A surface that mixes greasy side chains with charged ones poses an awkward chemical problem: a binder has to cover the nonpolar parts without leaving the nearby charges and backbone groups short of partners. The heat-responsive suppressor HrsA from Virgibacillus presents such a site, with isoleucines and aromatic rings lying among lysines, arginine and glutamate.

The target sequence, possibly a single domain of the protein, was: MLTLNKDLIIFCENMNNKERIITKITSLLYRKNYINNKKDFVKKVIEREKAGSTYIGNNVAIPHGESKSVKTNCLVILKSRLPINWDGYVVHVIALFSIHPNINQIEKENYKRYIQAIGDENFVNKLKNTNDKEKIVMLFEND

The starting design, an 86-residue minibinder, was: MLTKEQKKKLRQFRVDAITLDIDIQYAKSVADDANDDELEELVEELLKQVSQLIKLANIFQEATDVLDKRKDFVKKRLKKVRKRKR

In silico complex, binder last:
Amino acid sequence: MLTLNKDLIIFCENMNNKERIITKITSLLYRKNYINNKKDFVKKVIEREKAGSTYIGNNVAIPHGESKSVKTNCLVILKSRLPINWDGYVVHVIALFSIHPNINQIEKENYKRYIQAIGDENFVNKLKNTNDKEKIVMLFEND
Amino acid sequence: MLTKEQKKKLRQFRVDAITLDIDIQYAKSVADDANDDELEELVEELLKQVSQLIKLANIFQEATDVLDKRKDFVKKRLKKVRKRKR
Repeated sequence: MLTLNKDLIIFCENMNNKERIITKITSLLYRKNYINNKKDFVKKVIEREKAGSTYIGNNVAIPHGESKSVKTNCLVILKSRLPINWDGYVVHVIALFSIHPNINQIEKENYKRYIQAIGDENFVNKLKNTNDKEKIVMLFEND
Repeated sequence: MLTKEQKKKLRQFRVDAITLDIDIQYAKSVADDANDDELEELVEELLKQVSQLIKLANIFQEATDVLDKRKDFVKKRLKKVRKRKR
């Protein structure tokens, strides 16, 4: 299963560009030992975003990094009270997936299930209105 | 314009498109291990196509949302004009 716990939930106010958000999340992942190379991971996420935006509608973007520097496959949820400019789109929720290329089939199914949830307008509205880290984790568990 | 079911299908299309990134990662791993510029370009192109599919689906849904709002606005204005006090 992809790891998601309250340590991987971030609330912020004034982060309004893609690169700062990716850097903030990458620093968290490194500090918590989910990745072992910050520079490589940032590079992989930025390269994916340059190939095309990961905005999926409903004020949600899903940046992701596929890197051998990933120690534990995980999902980071960042909520911003103020809008984030993501390639000209208004974003309030970032779902960042940190993935090793050796991801197994069970983890792939979990990844797809999480993307299904954050692609659903009703789920995203619940997520936007939930300001407790444990309750956010429970939203993904109960989906 | 779009029904609830049609909007759900466009959402599912976007979800399915972005999940292809995880399936492309094997090709990305092969290109990375081989340090082969041609394979790296092919992986980048695959990811660009995924993002383009999502972008077009988002634009299509946004356009239909604008049309729905405009239609509703016109409908409300017509009700007011049709007051029988004239």

Computation, not measurement, supplied every structure and every verdict on whether a change strengthened, weakened or preserved binding.

The starting binder laid its first helix across the site, with some support from its second. Each mutant was built on the running best, initially the starting design, and compared with it. Mutations always refer to the binder, and target residues are marked as the target's.

## Mutant 1: positions 15 and 51

V15→A with S51→A was predicted to be tolerated but no better, so the starting design stayed. Despite its smaller size, A15 still reached the target's I115 and Q116 and also met its K112. On the second helix, alanine gave up serine's hydrogen bond to the target's R48. Neither valine's bulk nor that hydroxyl appeared essential.

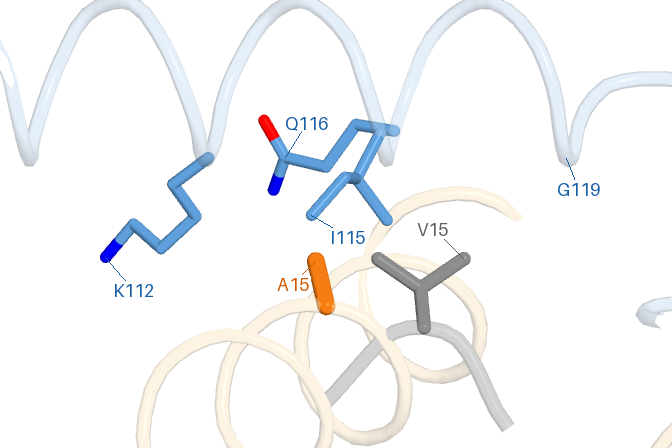
V15→A beside the target's K112, I115, Q116 and G119, with the old side chain gray, the new one orange and target residues blue. Throughout, dashed lines are the polar contacts of just the one model drawn; the description keeps to bonds found in a majority of the models.

## Mutant 2: positions 26 and 55

Y26→L with K55→E was predicted to bind more tightly and became the running best. Tyrosine had found no lasting partner, whereas leucine settled against the target's P101, I103 and Y111, a nonpolar patch suited to a branched hydrocarbon. E55 brushed the target's S53 and Y89, which lysine had not engaged. The leucine offered the clearer explanation, although the mutations were not tested apart.

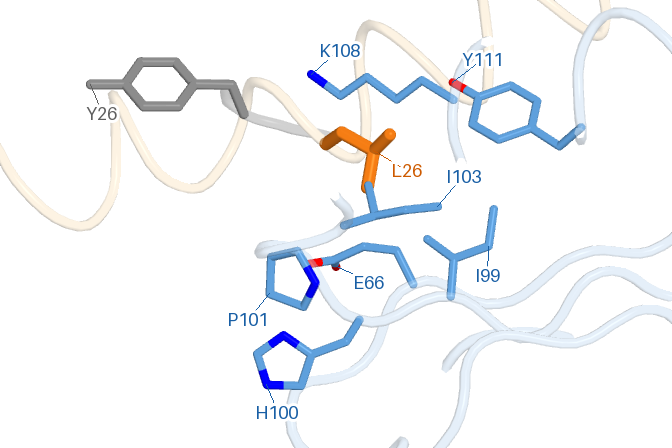
Y26→L with the target's P101, I103, Y111 and neighboring residues.

## Mutant 3: positions 18, 25 and 48

I18→T, Q25→R and K48→M together ranked level with the running best and were not kept. I18 had spanned the target's T54, I56, I62, H64 and I115; the smaller threonine retained only I62 and I115. R25 brought a positive charge near the target's R48, though it also lay against the target's acidic E66. Binder position 48 stayed out of the interface. These contacts did not explain why the reduced packing cost so little.

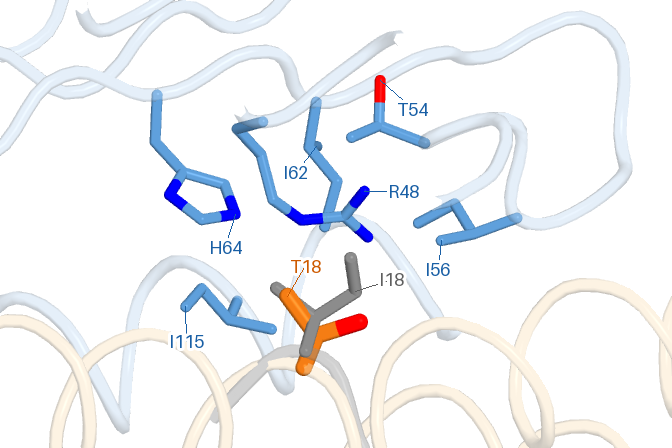
I18→T among the target's R48, T54, I56, I62, H64 and I115.

## Mutant 4: positions 12, 22 and 25

Q12→V, I22→T and Q25→R were predicted to impair binding and were dropped. The mutant could not be placed reliably on the target, so its contacts were unknown. Previously, Q12 had hydrogen-bonded to the target's Q116, and I22 had rested against its H64 and Y111. Since R25 had just appeared in a tolerated mutant, suspicion fell on the other mutations, especially the polar threonine between those rings.

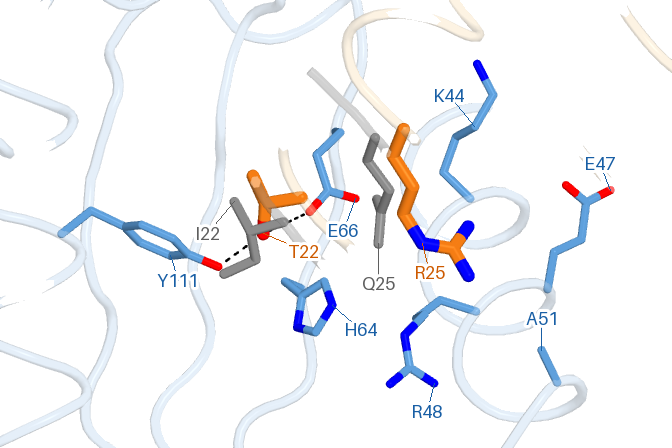
I22→T and Q25→R, shown with target residues including R48, H64, E66 and Y111.

## Mutant 5: positions 21 and 62

Predicted binding improved with D21→S and E62→M, and both were carried forward. Aspartate had formed a salt bridge with the target's R48 and a hydrogen bond with its H64; serine hydrogen-bonded to both without carrying a charge. M62 lay against the target's Y89, as glutamate had, but offered the ring a more hydrophobic partner. The binder's I22 also reached the target's F97. Either mutation might have helped by sparing a carboxylate the cost of shedding water.

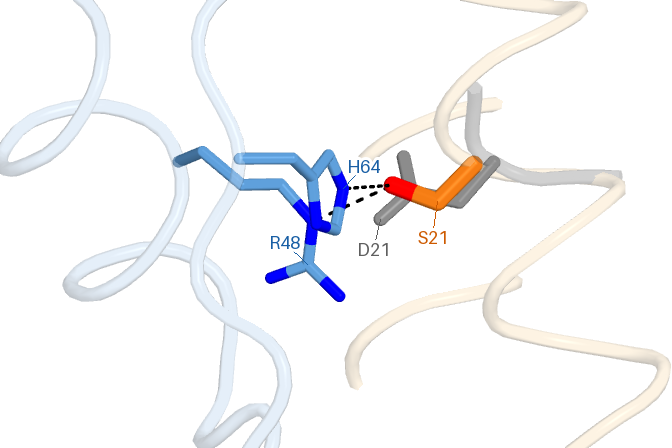
D21→S next to the target's R48 and H64.

## Mutant 6: positions 25 and 73

The pair Q25→H and F73→W scored below the running best and was discarded. Histidine kept glutamine's contact with the target's E66 and added one with its R48, while neither aromatic residue at position 73 engaged the target. The contacts gave no clear reason for the decline.

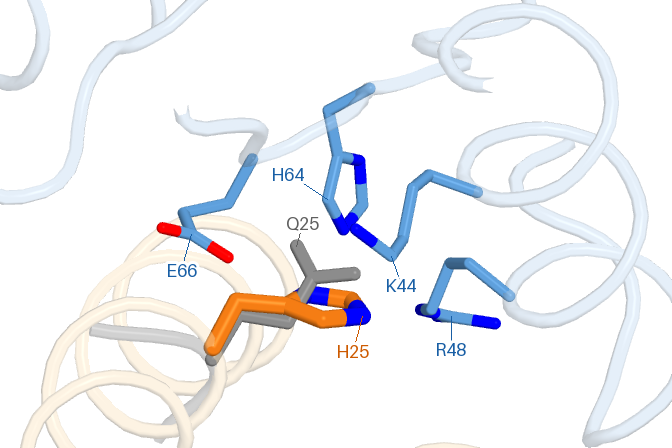
Q25→H near the target's K44, R48, H64 and E66.

## Mutant 7: positions 7, 15 and 19

K7→V, V15→A and T19→V were predicted to be advantageous, giving a new running best. Threonine had touched the target's K112; valine, similar in shape but with a methyl replacing the hydroxyl, also reached its I115. A15 kept I115 while withdrawing from the target's Q116 and G119, and position 7 remained off the interface. Hydrogen bonds to the target's Q116 and G119 disappeared, suggesting that nonpolar fit around I115 could outweigh them.

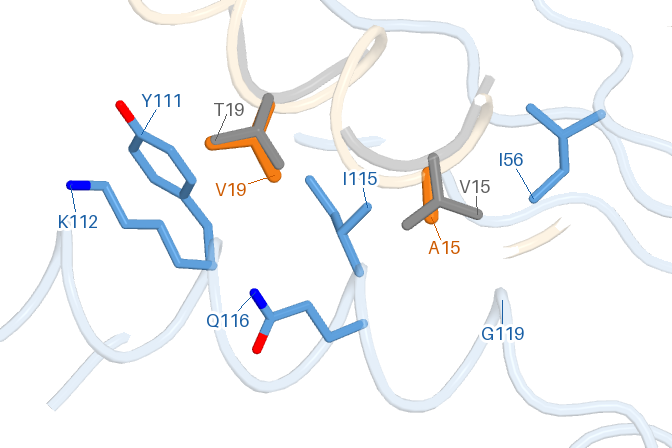
V15→A and T19→V facing target residues including K112, I115, Q116 and G119.

## Mutant 8: positions 18 and 55

With I18→M and E55→T, the binder was predicted to bind more weakly, and neither was adopted. Methionine preserved most of isoleucine's contacts but lost the target's H64. E55 had by now been hydrogen-bonding to the target's Y89, which the shorter threonine only grazed. Both the more flexible side chain at 18 and the shorter reach at 55 could have contributed.

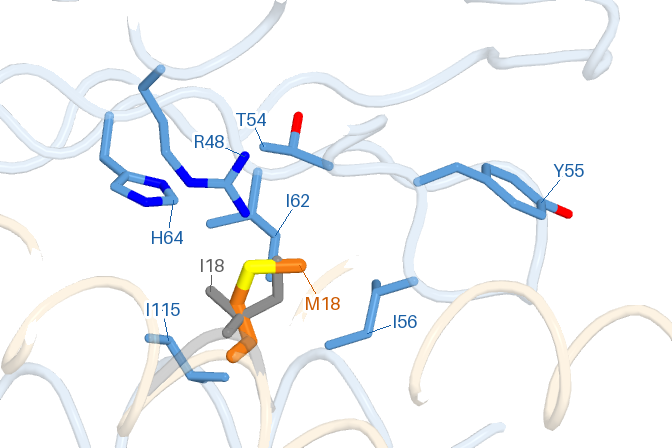
I18→M surrounded by target residues including T54, I56, I62, H64 and I115.

## Mutant 9: positions 24, 51 and 65

The combination of I24→L, S51→A and D65→E ranked higher and took over as the running best. The binder's A51 sat against the target's own A51, giving up serine's contact with the target's G52 and hydrogen bond to its R48. The binder's R11 regained a hydrogen bond to the target's G119 backbone. Positions 24 and 65 stayed clear of the target. All three replacements generally favor helices, so a steadier fold was a plausible but untested explanation.

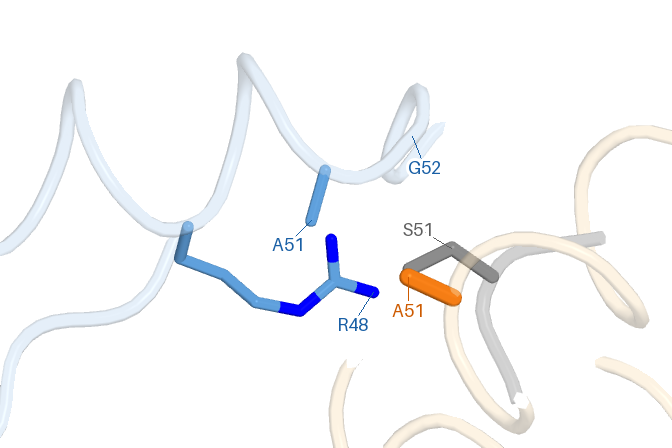
S51→A opposite the target's R48, A51 and G52.

## Mutant 10: positions 20 and 73

L20→T with F73→W left predicted binding about unchanged, and the running best stood. Neither position engaged the target before or after, consistent with the neutral result. It also suggested that W73 alone was an incomplete explanation for mutant 6.

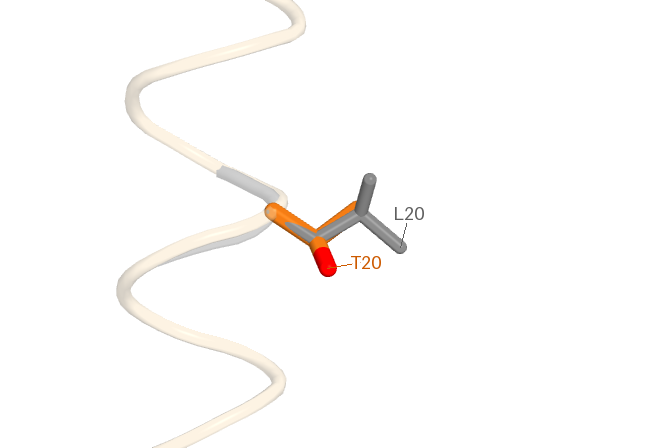
L20→T, with no target residue close enough to be drawn.

## Mutant 11: positions 18, 19 and 47

I18→T, V19→F and L47→V were predicted to be severely damaging and were rejected. Of I18's broad set of partners, threonine kept only the target's I62. F19 added the target's Y111 to valine's contacts, but the binder's I22 lost the target's F97. Position 47 skimmed the target's R48 either way. Because T18 had been tolerated in mutant 3, the bulky phenylalanine, the weaker helix former at 47, or the combination may have been responsible.

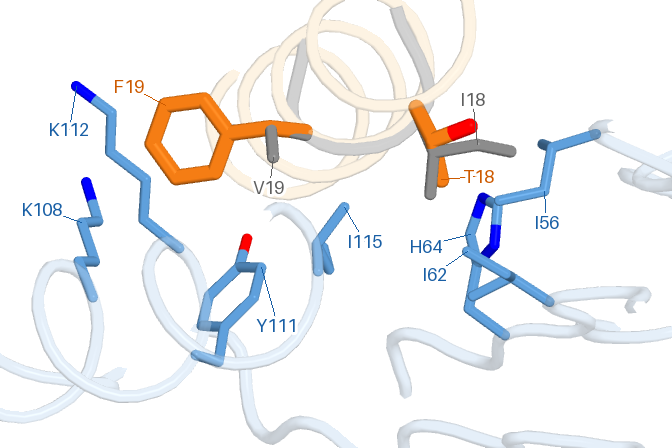
I18→T and V19→F with target residues including I62, H64, Y111, K112 and I115.

## Mutant 12: positions 22 and 25

I22→Y with Q25→K ranked far lower and was set aside. No dependable bound arrangement emerged. I22 had nestled among the target's H64, F97 and Y111, where a large, hydroxyl-tipped ring might not have fitted. Q25 had lain against the target's E66, and the earlier tolerance of arginine there made lysine the less likely culprit.

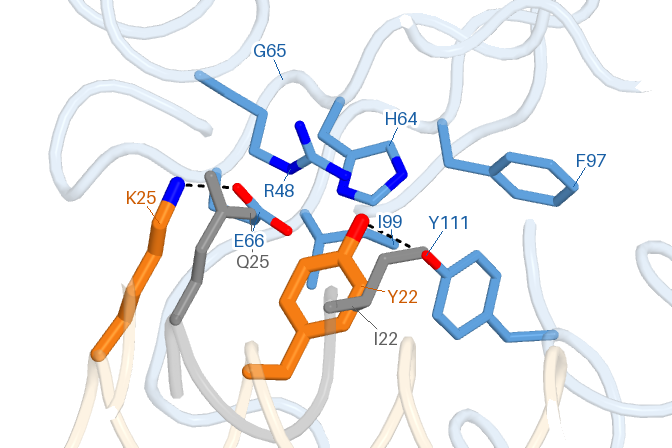
I22→Y and Q25→K, shown with target residues including H64, E66, F97 and Y111.

## Mutant 13: positions 16, 25 and 58

D16→N, Q25→H and N58→G were predicted to bind much more weakly, leaving the running best in place. N58 had hydrogen-bonded to the backbone of the target's Y55 and rested against its Y55 and Y89. Glycine, which also tends to loosen helices, did none of this. The binder moved, and R11 and R14 lost their hydrogen bonds to the target's backbone. New contacts from N16 to the target's K112 and H25 to its P101 evidently did not compensate.

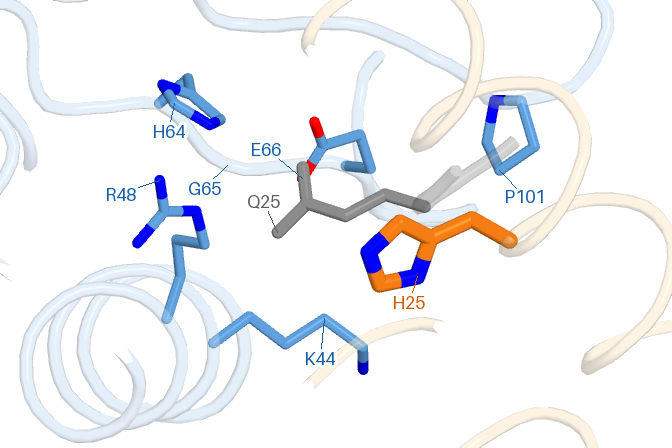
Q25→H beside target residues including R48, H64, E66 and P101.

## Mutant 14: positions 8, 25 and 53

K8→R, Q25→H and L53→E scored about the same as the running best and were not retained. Positions 8 and 53 stayed away from the target. H25 touched the target's R48 as well as E66, while the binder's S29 lost its hydrogen bond to E66. Histidine could therefore be accommodated here, which pointed further toward G58 in mutant 13.

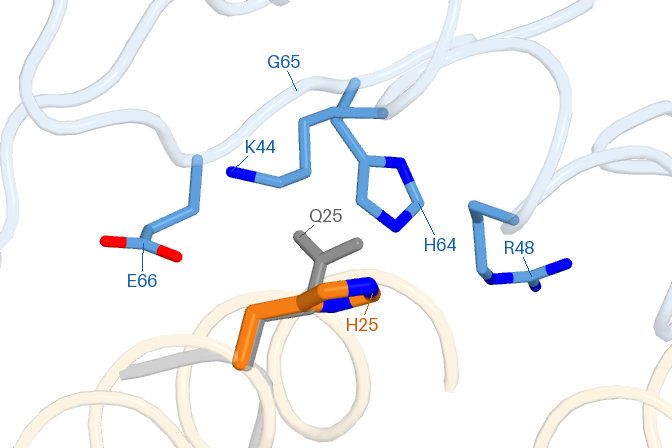
Q25→H with the target's K44, R48, H64, G65 and E66.

## Mutant 15: positions 16, 18 and 33

Introducing D16→E, I18→M and D33→Y was predicted to impair binding, so none was kept. Position 16 lost only a glancing contact with the target's Q116, but tyrosine abolished D33's salt bridge to the target's K68. M18 retained all of isoleucine's partners, yet R11 and R14 lost their hydrogen bonds to the target's backbone. The missing charge pair may have mattered, as may methionine's different shape.

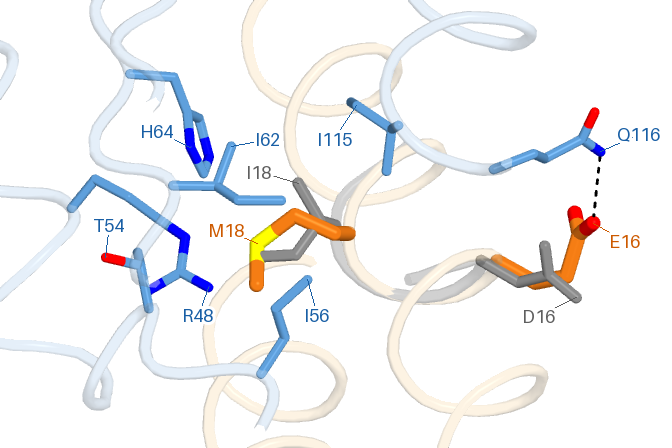
I18→M and D16→E near target residues including I56, I62, H64, I115 and Q116.

## Mutant 16: positions 11, 14 and 26

R11→L, R14→V and L26→F ranked lower and were abandoned. R11 had bonded to the target's G119 backbone and E121 carboxylate, and R14 to its I56 backbone; hydrocarbon side chains could make no such bonds. F26 lost leucine's hold on the target's E66, P101 and I103. The binder repositioned, taking I18 away from the target's T54, I56 and I62. With both ends of the contact surface altered, no single mutation could be blamed.

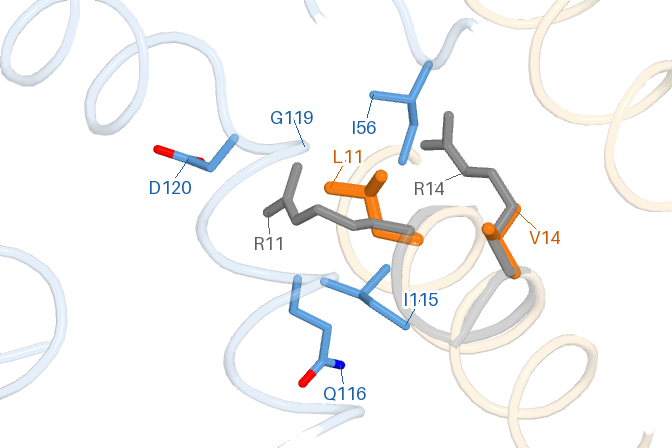
R11→L and R14→V near the target's I56, I115, Q116, G119 and D120, with the old binder laid onto the new pose.

## Mutant 17: positions 22 and 51

I22→L with A51→E scored far below the running best and went no further. Leucine kept the target's Y111 but exchanged its H64 and F97 for E66, I99 and I103 as the binder changed position. E51 only grazed the target's R48 and A51, and R11 and R14 again lost their backbone partners. Leucine's different branching or glutamate's size and charge could have unseated the binder.

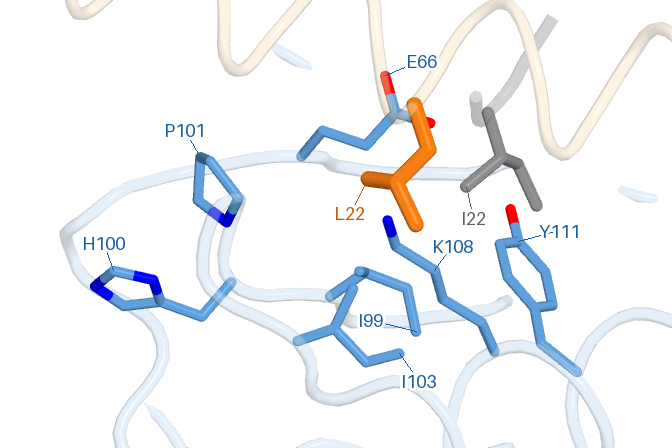
I22→L with target residues including E66, I99, I103 and Y111.

## Mutant 18: positions 14, 51 and 55

R14→L, A51→E and E55→D were predicted to weaken binding greatly and were not adopted. L14 still touched the target's I56 but could not bond to its backbone. D55 traded the target's Y89 for its G52 and S53. E51 formed a salt bridge with the target's R48, while the binder's S21 lost its hydrogen bonds to R48 and H64. The new charge pair may have come at the expense of an existing network.

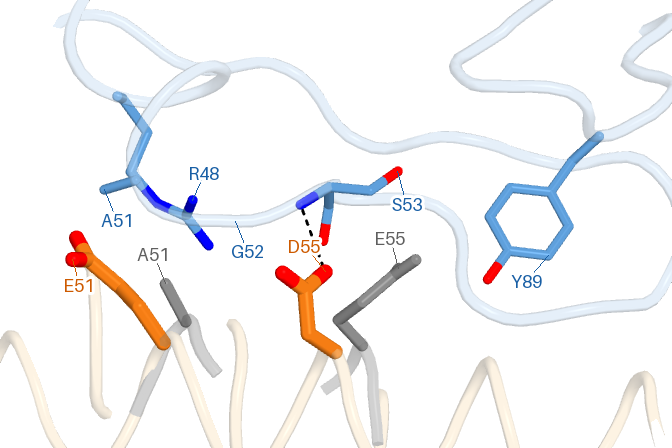
A51→E and E55→D beside the target's R48, A51, G52, S53 and Y89.

## The resulting design

Mutant 9 was the overall best. It ranked far above the start, with a confidently modelled interface, and carried K7→V, V15→A, T19→V, D21→S, I24→L, Y26→L, S51→A, K55→E, E62→M and D65→E.

Its sequence was: MLTKEQVKKLRQFRADAIVLSIDLQLAKSVADDANDDELEELVEELLKQVAQLIELANIFQMATEVLDKRKDFVKKRLKKVRKRKR

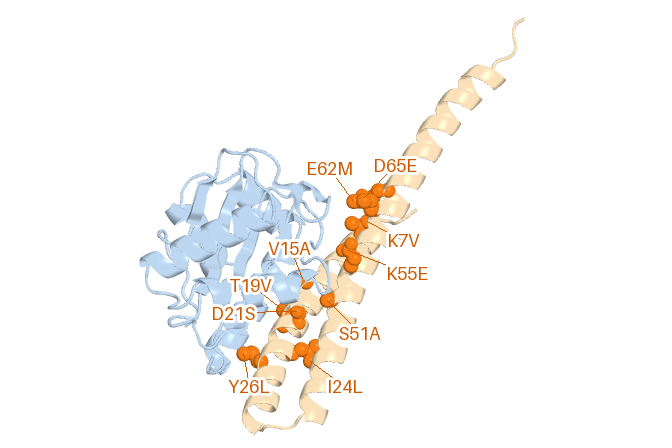
The whole final complex, with the target pale blue, the binder pale orange and side chains that differ from the start as orange spheres.

The predictions favored compact, branched hydrocarbons along the binder's first helix: I18 against the target's I56, I62 and H64, V19 against its I115, I22 among its H64, F97 and Y111, and L26 against its P101 and I103. Every mutant that replaced I22 ranked lower, though none changed it alone.

Around that core, they favored polar groups with specific partners: R11 and R14 for the target's G119 and I56 backbones, a small S21 for its R48 and H64, and D33 for its K68. On the second helix, the preferred set was a small A51, with E55, N58 and M62 gathered around the target's Y89 and N58 also bonding to the target's Y55 backbone. Position 25 was more permissive.

The choices to avoid, as inferred from these combined mutations, were aromatic rings at 19, 22 or 26, methionine at 18, glutamate at 51, glycine at 58, and hydrocarbons in place of R11 and R14. Overall, the predictions favored a close nonpolar fit with the backbone hydrogen bonds intact over extra bulk or an added salt bridge.